# Minibinder variants against Encephalitozoon ARD1

The target is the N-terminal acyltransferase complex subunit ARD1 from *Encephalitozoon*.

Target sequence: MEHAERTVGVVFRGMRFKDLLEVQHLNIRNSTENFLLGTFLSTLSTSYGTSFVADLGGKIVGYSEAVAFADRGRGQIYSICVDGAFRRRGIGRRLINLSVESIRAELEGKEACEIDLHVRASNAEAIGLYKSVGFVVCEANIPYYEFGGLAHRMSLTLGVCGKKALE

Starting minibinder: NKKRKEELEEILYKVLELLIELIDDDDEVLSQEDVDKIIRIFKVAYENHQNGEYKKFSKEEVIKLWNE

A model of the two together, with the target as the first chain:
């Protein structure tokens, strides 16, 4: 596995309240869809450990925002962002995998679990990244964003959740 | 309306900045009580803006609300 060499100096860790200013700055800098502050605070209060940051020497260069709904056996990824200067290093894939695995752990004991997300239909880079992790488009070209912006809904089917952690 | 939305966002991020400076939390996870206080402080800031009170919170005002 050579992904660690591509991420030398990057620490992947749980997202904290103290990260929120830097996360918002990253969104502005990269012209991504802004997340709502209230939604993020709710995520921190209800689904610990499913959102992550990529920290390079105290600078946040990427994040994932995700929530587990254990009562329904479902998860959602709300937002993924990697700073343009740090793309093609596997950071985005690593962040997605961390959120997926944390959701899987939160859904332990549930059957037929699913993680879904919405992504702009025009964002081929993000769509390709999600496909590379195993997400598939399940609904295409949905009116979802303001001003007629179209999204794809993508999903990742988890097997039987709660499969024992073998490590 | 655009100008008012931009003013609200500026207020909310200033409040966030002040709270980050005040919260010395090395434990990675905020307690539910802390989250509830944070949400309440943002609600007060939002309500002040809706009532035509466009001033940003001072550090002293945020500390006061945090300690209630």
């Amino acid at each position: 596995m050579e992904h660690a060499e591509r991420t030398v100096g990057v620490v992947f860790r749980g997202m904290r309240f103290k990260d929120l200013l830097e996360v918002q700055h990253l969104n502005i800098r990269n012209s991504t869809e802004n997340f709502l502050l209230g939604t993020f605070l709710s995520t921190l209060s209800t689904s610990y450990g499913t959102s992550f940051v990529a920290d390079l020497g105290g600078k946040i260069v990427g994040y994932s925002e995700a929530v587990a709904f254990a009562d329904r056996g479902r998860g959602q990824i709300y937002s993924i962002c990697v700073d343009g200067a740090f793309r093609r290093r596997g950071i985005g894939r690593r962040l997605i995998n961390l959120s997926v695995e944390s959701i899987r752990a939160e859904l332990e004991g549930k059957e037929a679990c699913e993680i879904d997300l919405h992504v702009r239909a025009s964002n081929a880079e993000a769509i390709g990244l999600y496909k590379s992790v195993g997400f598939v488009v399940c609904e295409a070209n949905i009116p979802y964003y303001e001003f007629g912006g179209l999204a794809h809904r993508m999903s990742l089917t988890l097997g039987v959740c709660g499969k024992k952690a073998l490590e | 309306n655009k100008k008012r939305k931009e003013e609200l966002e500026e207020i909310l991020y200033k409040v966030l900045e002040l709270l980050i400076e005040l919260i010395d939390d090395d434990d990675e996870v905020l307690s539910q009580e802390d989250v509830d206080k944070i949400i309440r402080i943002f609600k007060v800031a939002y309500e002040n803006h809706q009532n035509g009170e466009y001033k940003k919170f001072s550090k002293e005002e945020v500390i006061k609300l945090w300690n209630e």

All structures and binding effects described here are inferred by computation, and none has been measured.

## 1. p.Leu30Phe/p.Ile38Val

The variant p.Leu30Phe/p.Ile38Val is predicted to bind more weakly than the parent, meaning the best design so far, here the starting minibinder. Binder Leu30, in the loop between helices 1 and 2, touches target Phe17 and makes a backbone hydrogen bond to target Tyr48. Binder Ile38, in helix 2, lies against target Phe17 and Leu41. Enlarging one side chain while shortening the other may spoil their shared packing, although the variant cannot be placed reliably on the target. The parent is kept.

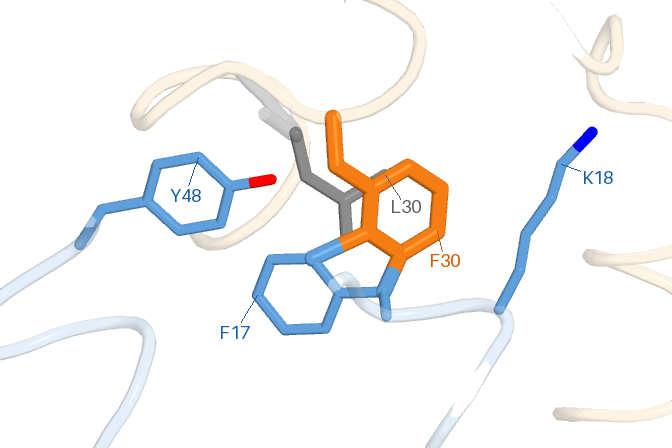
The p.Leu30Phe site, with the old side chain in gray, the new one in orange, and target Phe17, Lys18 and Tyr48 in blue. Throughout, dashed lines are the polar contacts of just the one model drawn; a bond that most other predictions lack is treated as absent in the text.

## 2. p.Tyr13Glu/p.Leu19Glu/p.Ile20Pro/p.Ile38Val

Combining p.Tyr13Glu/p.Leu19Glu/p.Ile20Pro/p.Ile38Val gives a predicted loss, and nothing is carried forward. Along the parent's helix 1, Tyr13 hydrogen-bonds to target Gln24, Leu19 meets target Phe17, and Ile20 spans target Phe17, Lys18 and Leu21. No dependable complex emerges for the variant. Glutamate would bring charge to a nonpolar contact and proline tends to break helices, but neither effect can be separated from the other replacements.

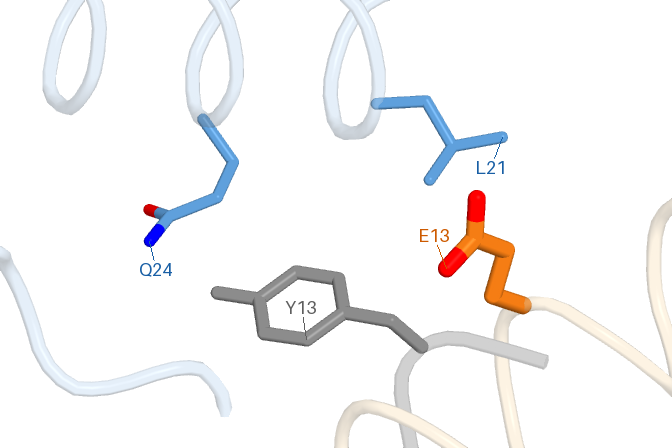
The p.Tyr13Glu site near target Leu21 and Gln24, with the variant superposed on the parent's pose.

## 3. p.Leu30Tyr

On its own, the loop replacement p.Leu30Tyr is expected to hurt, so leucine stays. The parent's leucine rests against target Phe17, whereas the variant's binding geometry is uncertain. Together with the earlier phenylalanine variant, this suggests that the site suits a branched aliphatic side chain better than a broad, rigid ring.

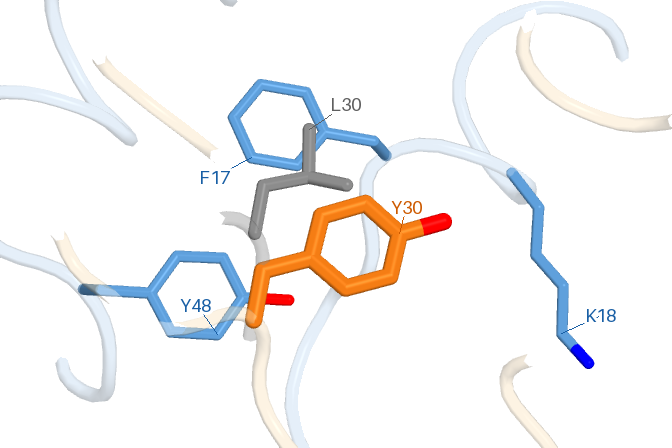
The p.Leu30Tyr replacement beside target Phe17, Lys18 and Tyr48.

## 4. p.Ile20Trp/p.Ile38Asp

Predicted affinity is lower for p.Ile20Trp/p.Ile38Asp, and the parent stands. The two binder isoleucines converge on target Phe17 from different helices. Tryptophan may crowd this junction, while aspartate would have to shed water to sit beside target Leu41. Either could explain why the variant finds no convincing placement.

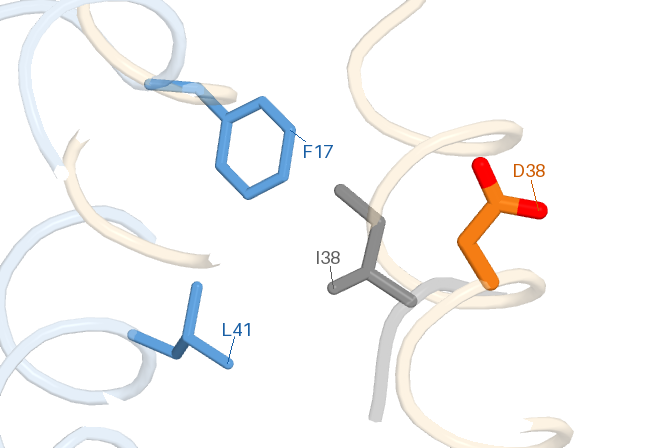
The p.Ile38Asp site with target Phe17 and Leu41, the variant overlaid on the parent's pose.

## 5. p.Leu19Met

The helix 1 replacement p.Leu19Met is predicted to be harmful and is dropped. Binder Leu19 leans on target Phe17, but the variant's contacts cannot be assigned with confidence. Methionine is also nonpolar, so hydrophobicity alone seems insufficient: leucine's branched, less flexible side chain may fit the ring better.

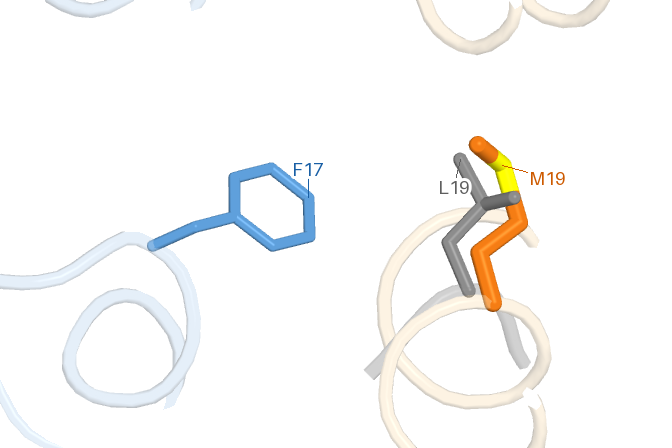
The p.Leu19Met replacement next to target Phe17.

## 6. p.Leu16Asp/p.Ile20Arg/p.Phe42Ser

With p.Leu16Asp/p.Ile20Arg/p.Phe42Ser, the minibinder is predicted to bind more weakly, leaving the parent unchanged. Binder Leu16, in helix 1, nestles among target Phe17, Leu20 and Leu21, with binder Ile20 a turn away. Binder Phe42, in helix 2, covers target Leu37 and Leu41. The variant has no well-defined binding mode, plausibly because charged or small polar groups replace these hydrophobic side chains all at once.

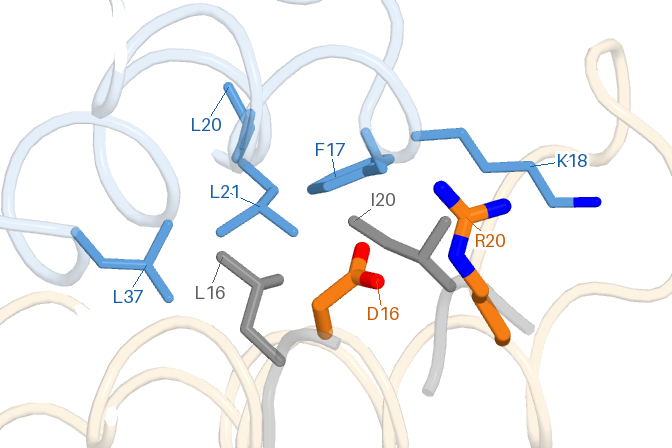
The p.Leu16Asp/p.Ile20Arg replacements among target Phe17, Lys18, Leu20, Leu21 and Leu37.

## 7. p.Asp25Glu

The loop replacement p.Asp25Glu is predicted to be harmless, though it offers no clear advantage and is not adopted. Binder Asp25 makes a backbone hydrogen bond with target Lys18. Glutamate keeps the negative charge, which may explain the tolerance, but the variant's placement is too uncertain to show whether the bond survives.

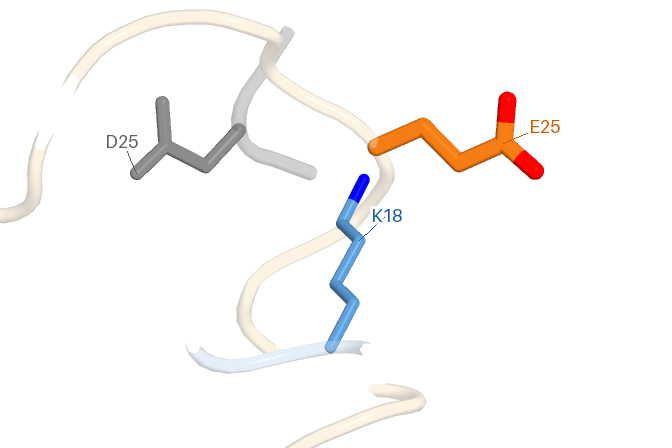
The p.Asp25Glu site and target Lys18, with the variant aligned to the parent's pose.

## 8. p.Tyr13Leu

The helix 1 variant p.Tyr13Leu is predicted to bind more tightly and becomes the parent. Tyrosine both touches and hydrogen-bonds to target Gln24, while leucine keeps only the packing. Binder Ile20 also loses contact with target Leu21, so added contacts do not account for the result. Leucine's stronger helix preference may contribute, and the hydrogen bond appears dispensable.

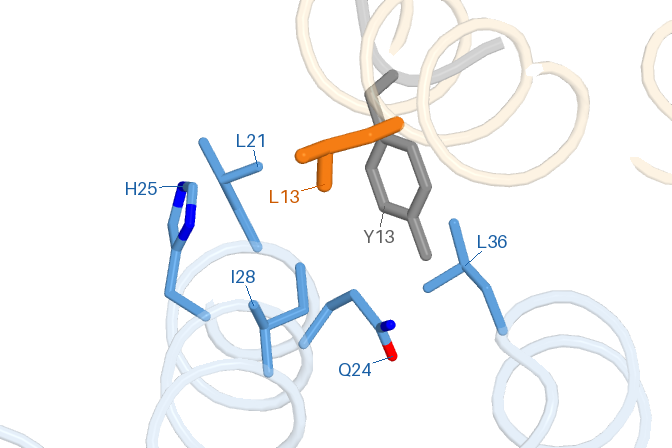
The p.Tyr13Leu replacement with target Leu21, Gln24, His25, Ile28 and Leu36.

## 9. p.Lys5Asn

A predicted loss follows p.Lys5Asn, early in helix 1, and lysine is retained. In this parent, Lys5 forms a salt bridge with target Glu146. The shorter, neutral asparagine makes no persistent contact, so removal of the charge pair is a reasonable explanation.

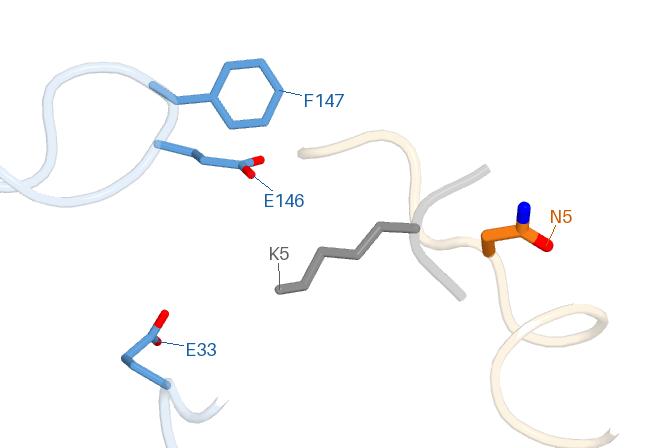
The p.Lys5Asn site near target Glu33, Glu146 and Phe147.

## 10. p.Lys5Gln/p.Leu16Arg

For p.Lys5Gln/p.Leu16Arg, predicted affinity is far lower, and the pair is discarded. Glutamine cannot maintain the salt bridge to target Glu146. Arginine, meanwhile, brings a long, charged side chain to where the parent's Leu16 meets target Phe17, Leu20, Leu21 and Phe40. Burying that charge is probably costly, but the variant yields no trustworthy complex and does not separate the two effects.

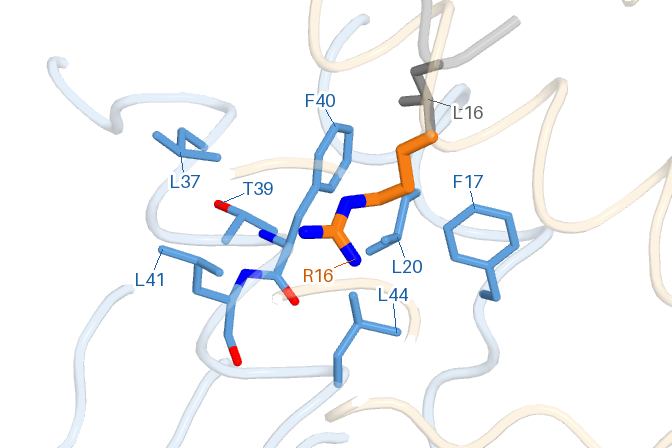
The p.Leu16Arg site, overlaid on the parent's pose, amid target residues including Phe17, Leu20, Leu37 and Phe40.

## 11. p.Ile23Leu/p.Asp26Gly

The loop pair p.Ile23Leu/p.Asp26Gly is expected to hurt and is not kept. Leucine preserves the contact that binder Ile23 makes with target Phe17, and binder Ile20 regains target Leu21. However, binder Asp26 forms a salt bridge with target Lys18, which glycine only grazes. The missing charge pair or a looser loop may be responsible, although an effect of the leucine cannot be excluded.

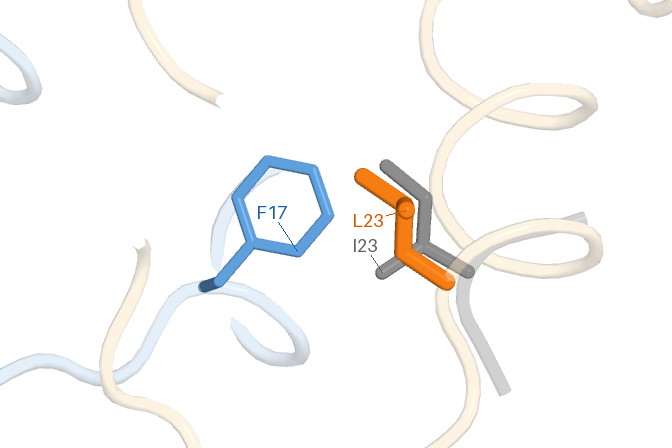
The p.Ile23Leu replacement alongside target Phe17.

## 12. p.Asn1Leu/p.Leu16Val/p.Asp26Tyr

The set p.Asn1Leu/p.Leu16Val/p.Asp26Tyr produces a large predicted loss, so the parent remains. The binder's terminal Asn1 has no lasting target contact, whereas its Leu16 fills the hydrophobic patch around target Leu20 and its Asp26 pairs with target Lys18. Valine is shorter than leucine and less suited to a helix, and tyrosine removes the charge. Both may matter, but the variant's bound arrangement is unresolved.

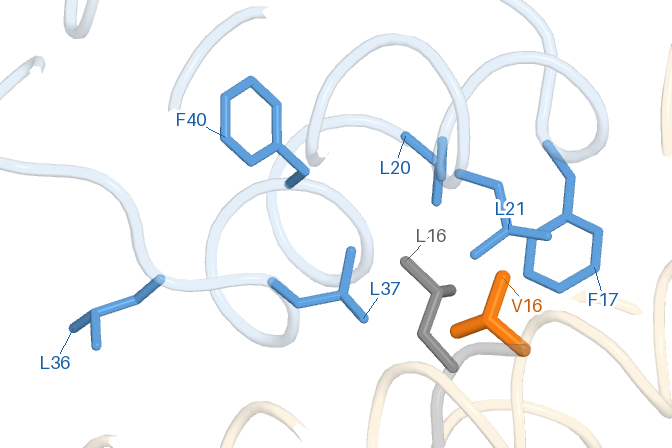
The p.Leu16Val site with target Phe17, Leu20, Leu21, Leu36, Leu37 and Phe40.

## 13. p.Glu9Arg/p.Val29Lys/p.Ile39Gln

Combining p.Glu9Arg/p.Val29Lys/p.Ile39Gln gives a predicted gain, and all three pass into the new parent. In binder helix 1, Glu9 only brushes target Leu36, while arginine lies against target Ile28. In the loop, lysine keeps valine's contact with target Tyr48. In helix 2, glutamine gives up most of isoleucine's contact with target Leu41. Elsewhere, binder Leu16 picks up target Leu37. Long basic side chains can pack through their methylene groups, which may help here, but no single replacement can take the credit.

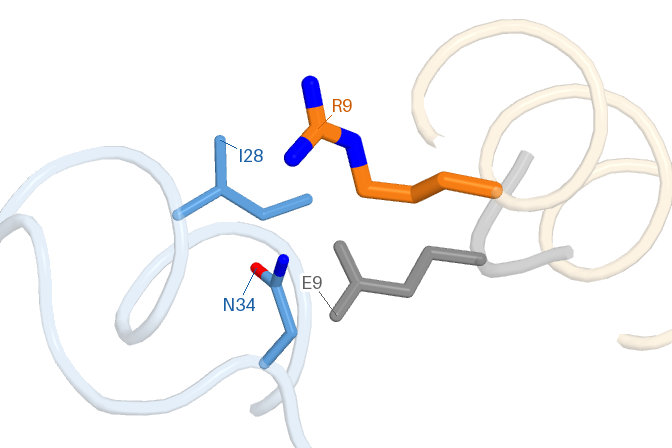
The p.Glu9Arg replacement near target Ile28 and Asn34.

## 14. p.Leu12Arg/p.Leu16Ser/p.Leu30Phe

The variant p.Leu12Arg/p.Leu16Ser/p.Leu30Phe is predicted to bind much more weakly and is set aside. The parent's Leu12, in helix 1, makes no regular target contact, but its Leu16 engages target Phe17, Leu20, Leu21 and Leu37, and its Leu30 adjoins target Phe17. Serine would probably leave the hydrophobic patch underfilled, and phenylalanine again introduces a ring at binder position 30. Without a credible model of the complex, their shares of the loss are unknown.

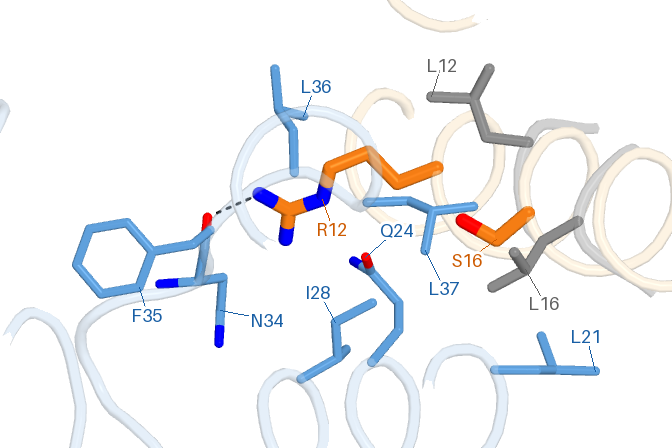
The p.Leu12Arg/p.Leu16Ser replacements with target residues including Leu21, Gln24, Ile28, Phe35 and Leu37.

## 15. p.Arg9Ser

Taken alone, p.Arg9Ser is predicted to be harmful, so arginine stays. Binder Arg9 reaches target Ile28, whereas serine holds no stable contact. Since glutamate also makes little contact from this position, arginine's length, perhaps together with its charge, appears to be useful.

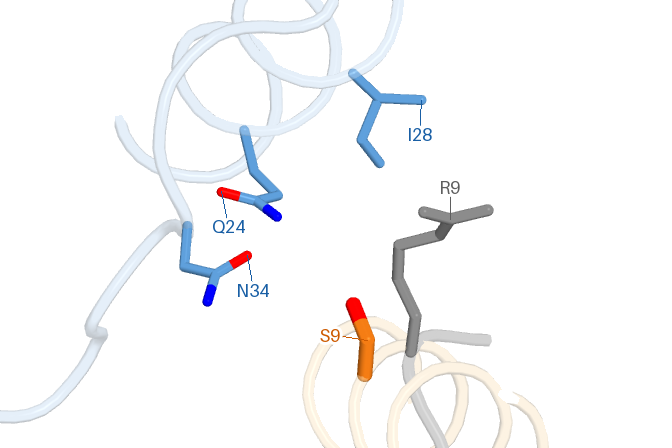
The p.Arg9Ser site with target Gln24, Ile28 and Asn34.

## 16. p.Lys5Arg/p.Tyr54Leu

With p.Lys5Arg/p.Tyr54Leu, predicted affinity is lower, and the parent is retained. Binder Lys5 no longer contacts the target consistently in this parent, and arginine restores a salt bridge to target Glu146. Binder loop position 54 stays off the interface with either side chain, while binder Leu16 loses target Leu37. That lost packing, or an effect of removing tyrosine on the binder's fold, may outweigh the salt bridge.

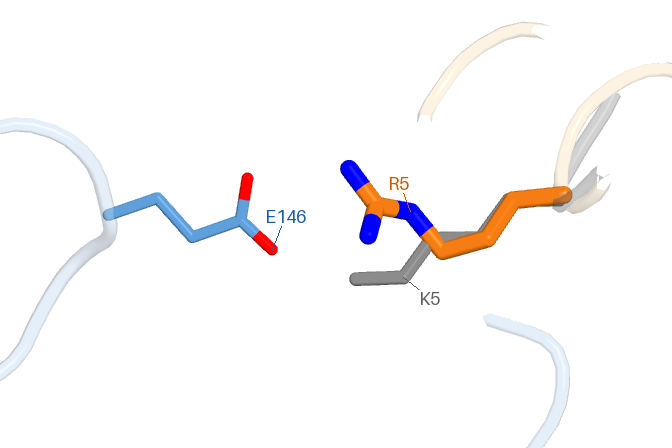
The p.Lys5Arg site and target Glu146, with the parent superposed on the variant's pose.

## 17. p.Lys14Asp/p.Ile23Val/p.Asp27Gly/p.Glu53Asn

Together, p.Lys14Asp/p.Ile23Val/p.Asp27Gly/p.Glu53Asn are expected to help, and this variant becomes the parent. Binder positions 14, in helix 1, and 53, in a loop, lack sustained target contacts before and after. Valine at position 23 still meets target Phe17, and glycine at position 27 skims target Arg16, which aspartate does not engage.

The larger change involves binder Lys29, which now hydrogen-bonds to the backbone of target Thr43 and lies along target Leu44 and Ser45. Binder Leu16 and Val35 release target Leu37 and Ser45, respectively. Glycine's backbone freedom may let the loop settle differently, although its contribution is not isolated.

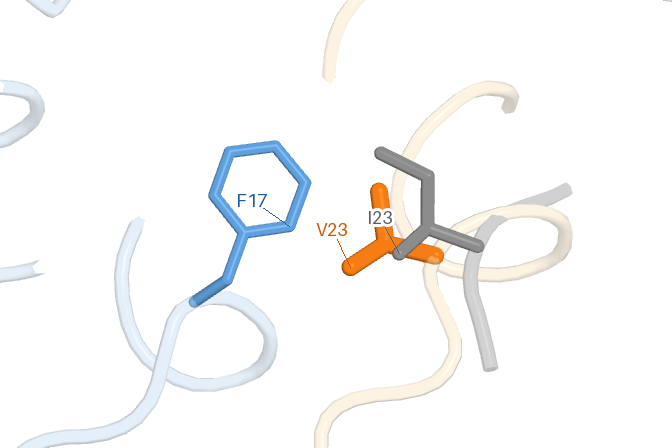
The p.Ile23Val replacement beside target Phe17.

## 18. p.Lys5Arg/p.Lys43Ser

With p.Lys5Arg/p.Lys43Ser, predicted affinity is higher, and both replacements are kept. Neither binder position 5, in helix 1, nor 43, in helix 2, touches the target persistently before or after. Elsewhere, binder Leu12 gains target Phe35 and binder Leu13 leaves target Gln24, which hints at a shift of helix 1 without explaining the gain. Because p.Lys5Arg also appears in a variant with a predicted loss, it cannot be judged helpful by itself.

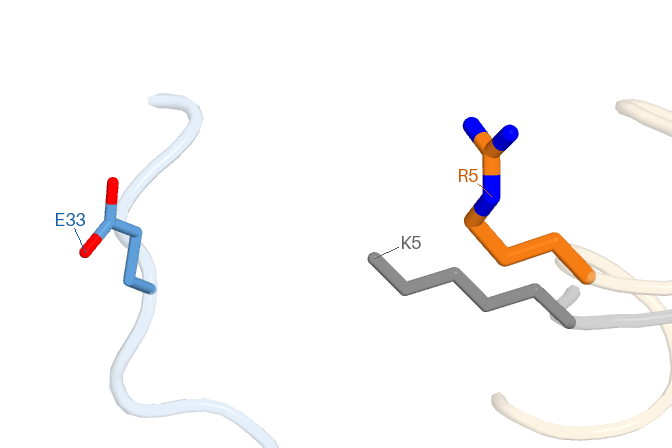
The p.Lys5Arg replacement with target Glu33.

## The resulting design and the target's preferences

Variant 18 is the best design overall and is predicted to bind far more tightly than the starting minibinder, with a confidently modelled interface. It carries p.Lys5Arg/p.Glu9Arg/p.Tyr13Leu/p.Lys14Asp/p.Ile23Val/p.Asp27Gly/p.Val29Lys/p.Ile39Gln/p.Lys43Ser/p.Glu53Asn.

Final sequence: NKKRREELREILLDVLELLIELVDDDGEKLSQEDVDKIQRIFSVAYENHQNGNYKKFSKEEVIKLWNE

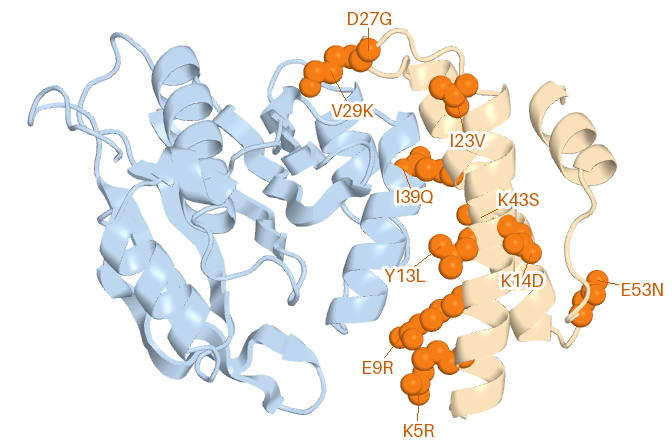
The whole final complex, with the target in pale blue, the binder in pale orange, and side chains that differ from the start as orange spheres.

The predictions favor a ring of aliphatic side chains around target Phe17, supplied by binder Leu16, Leu19, Ile20, Val23, Leu30 and Ile38. Binder Leu16 also reaches target Leu20 and Leu21, and every large predicted loss includes its replacement, though always with other changes. Single replacements support leucine over methionine at position 19 and over tyrosine at position 30. Position 23 accommodates isoleucine or valine.

At the margins, the predictions favor leucine at binder position 13, which ends against target Leu21, and a long side chain such as arginine at position 9, which joins binder Leu12 on target Phe35. Binder Gln39 and Phe42 cover target Leu41 and Leu37, respectively. The loop supplies polar anchors: binder Asp25 hydrogen-bonds to the backbone of target Phe17 and Lys18, binder Lys29 to that of target Thr43, Thr46 and Gly49, and binder Leu30 pairs backbone to backbone with target Leu44.

The same predictions argue against charge, proline, small polar residues or added aromatic bulk in the aliphatic cluster, and against removing the acid at binder position 26, although much of this evidence comes from combined replacements. A peripheral salt bridge or hydrogen bond does not guarantee a predicted gain. The favored designs keep the hydrophobic center well fitted while adjusting the loop and helix surfaces around it.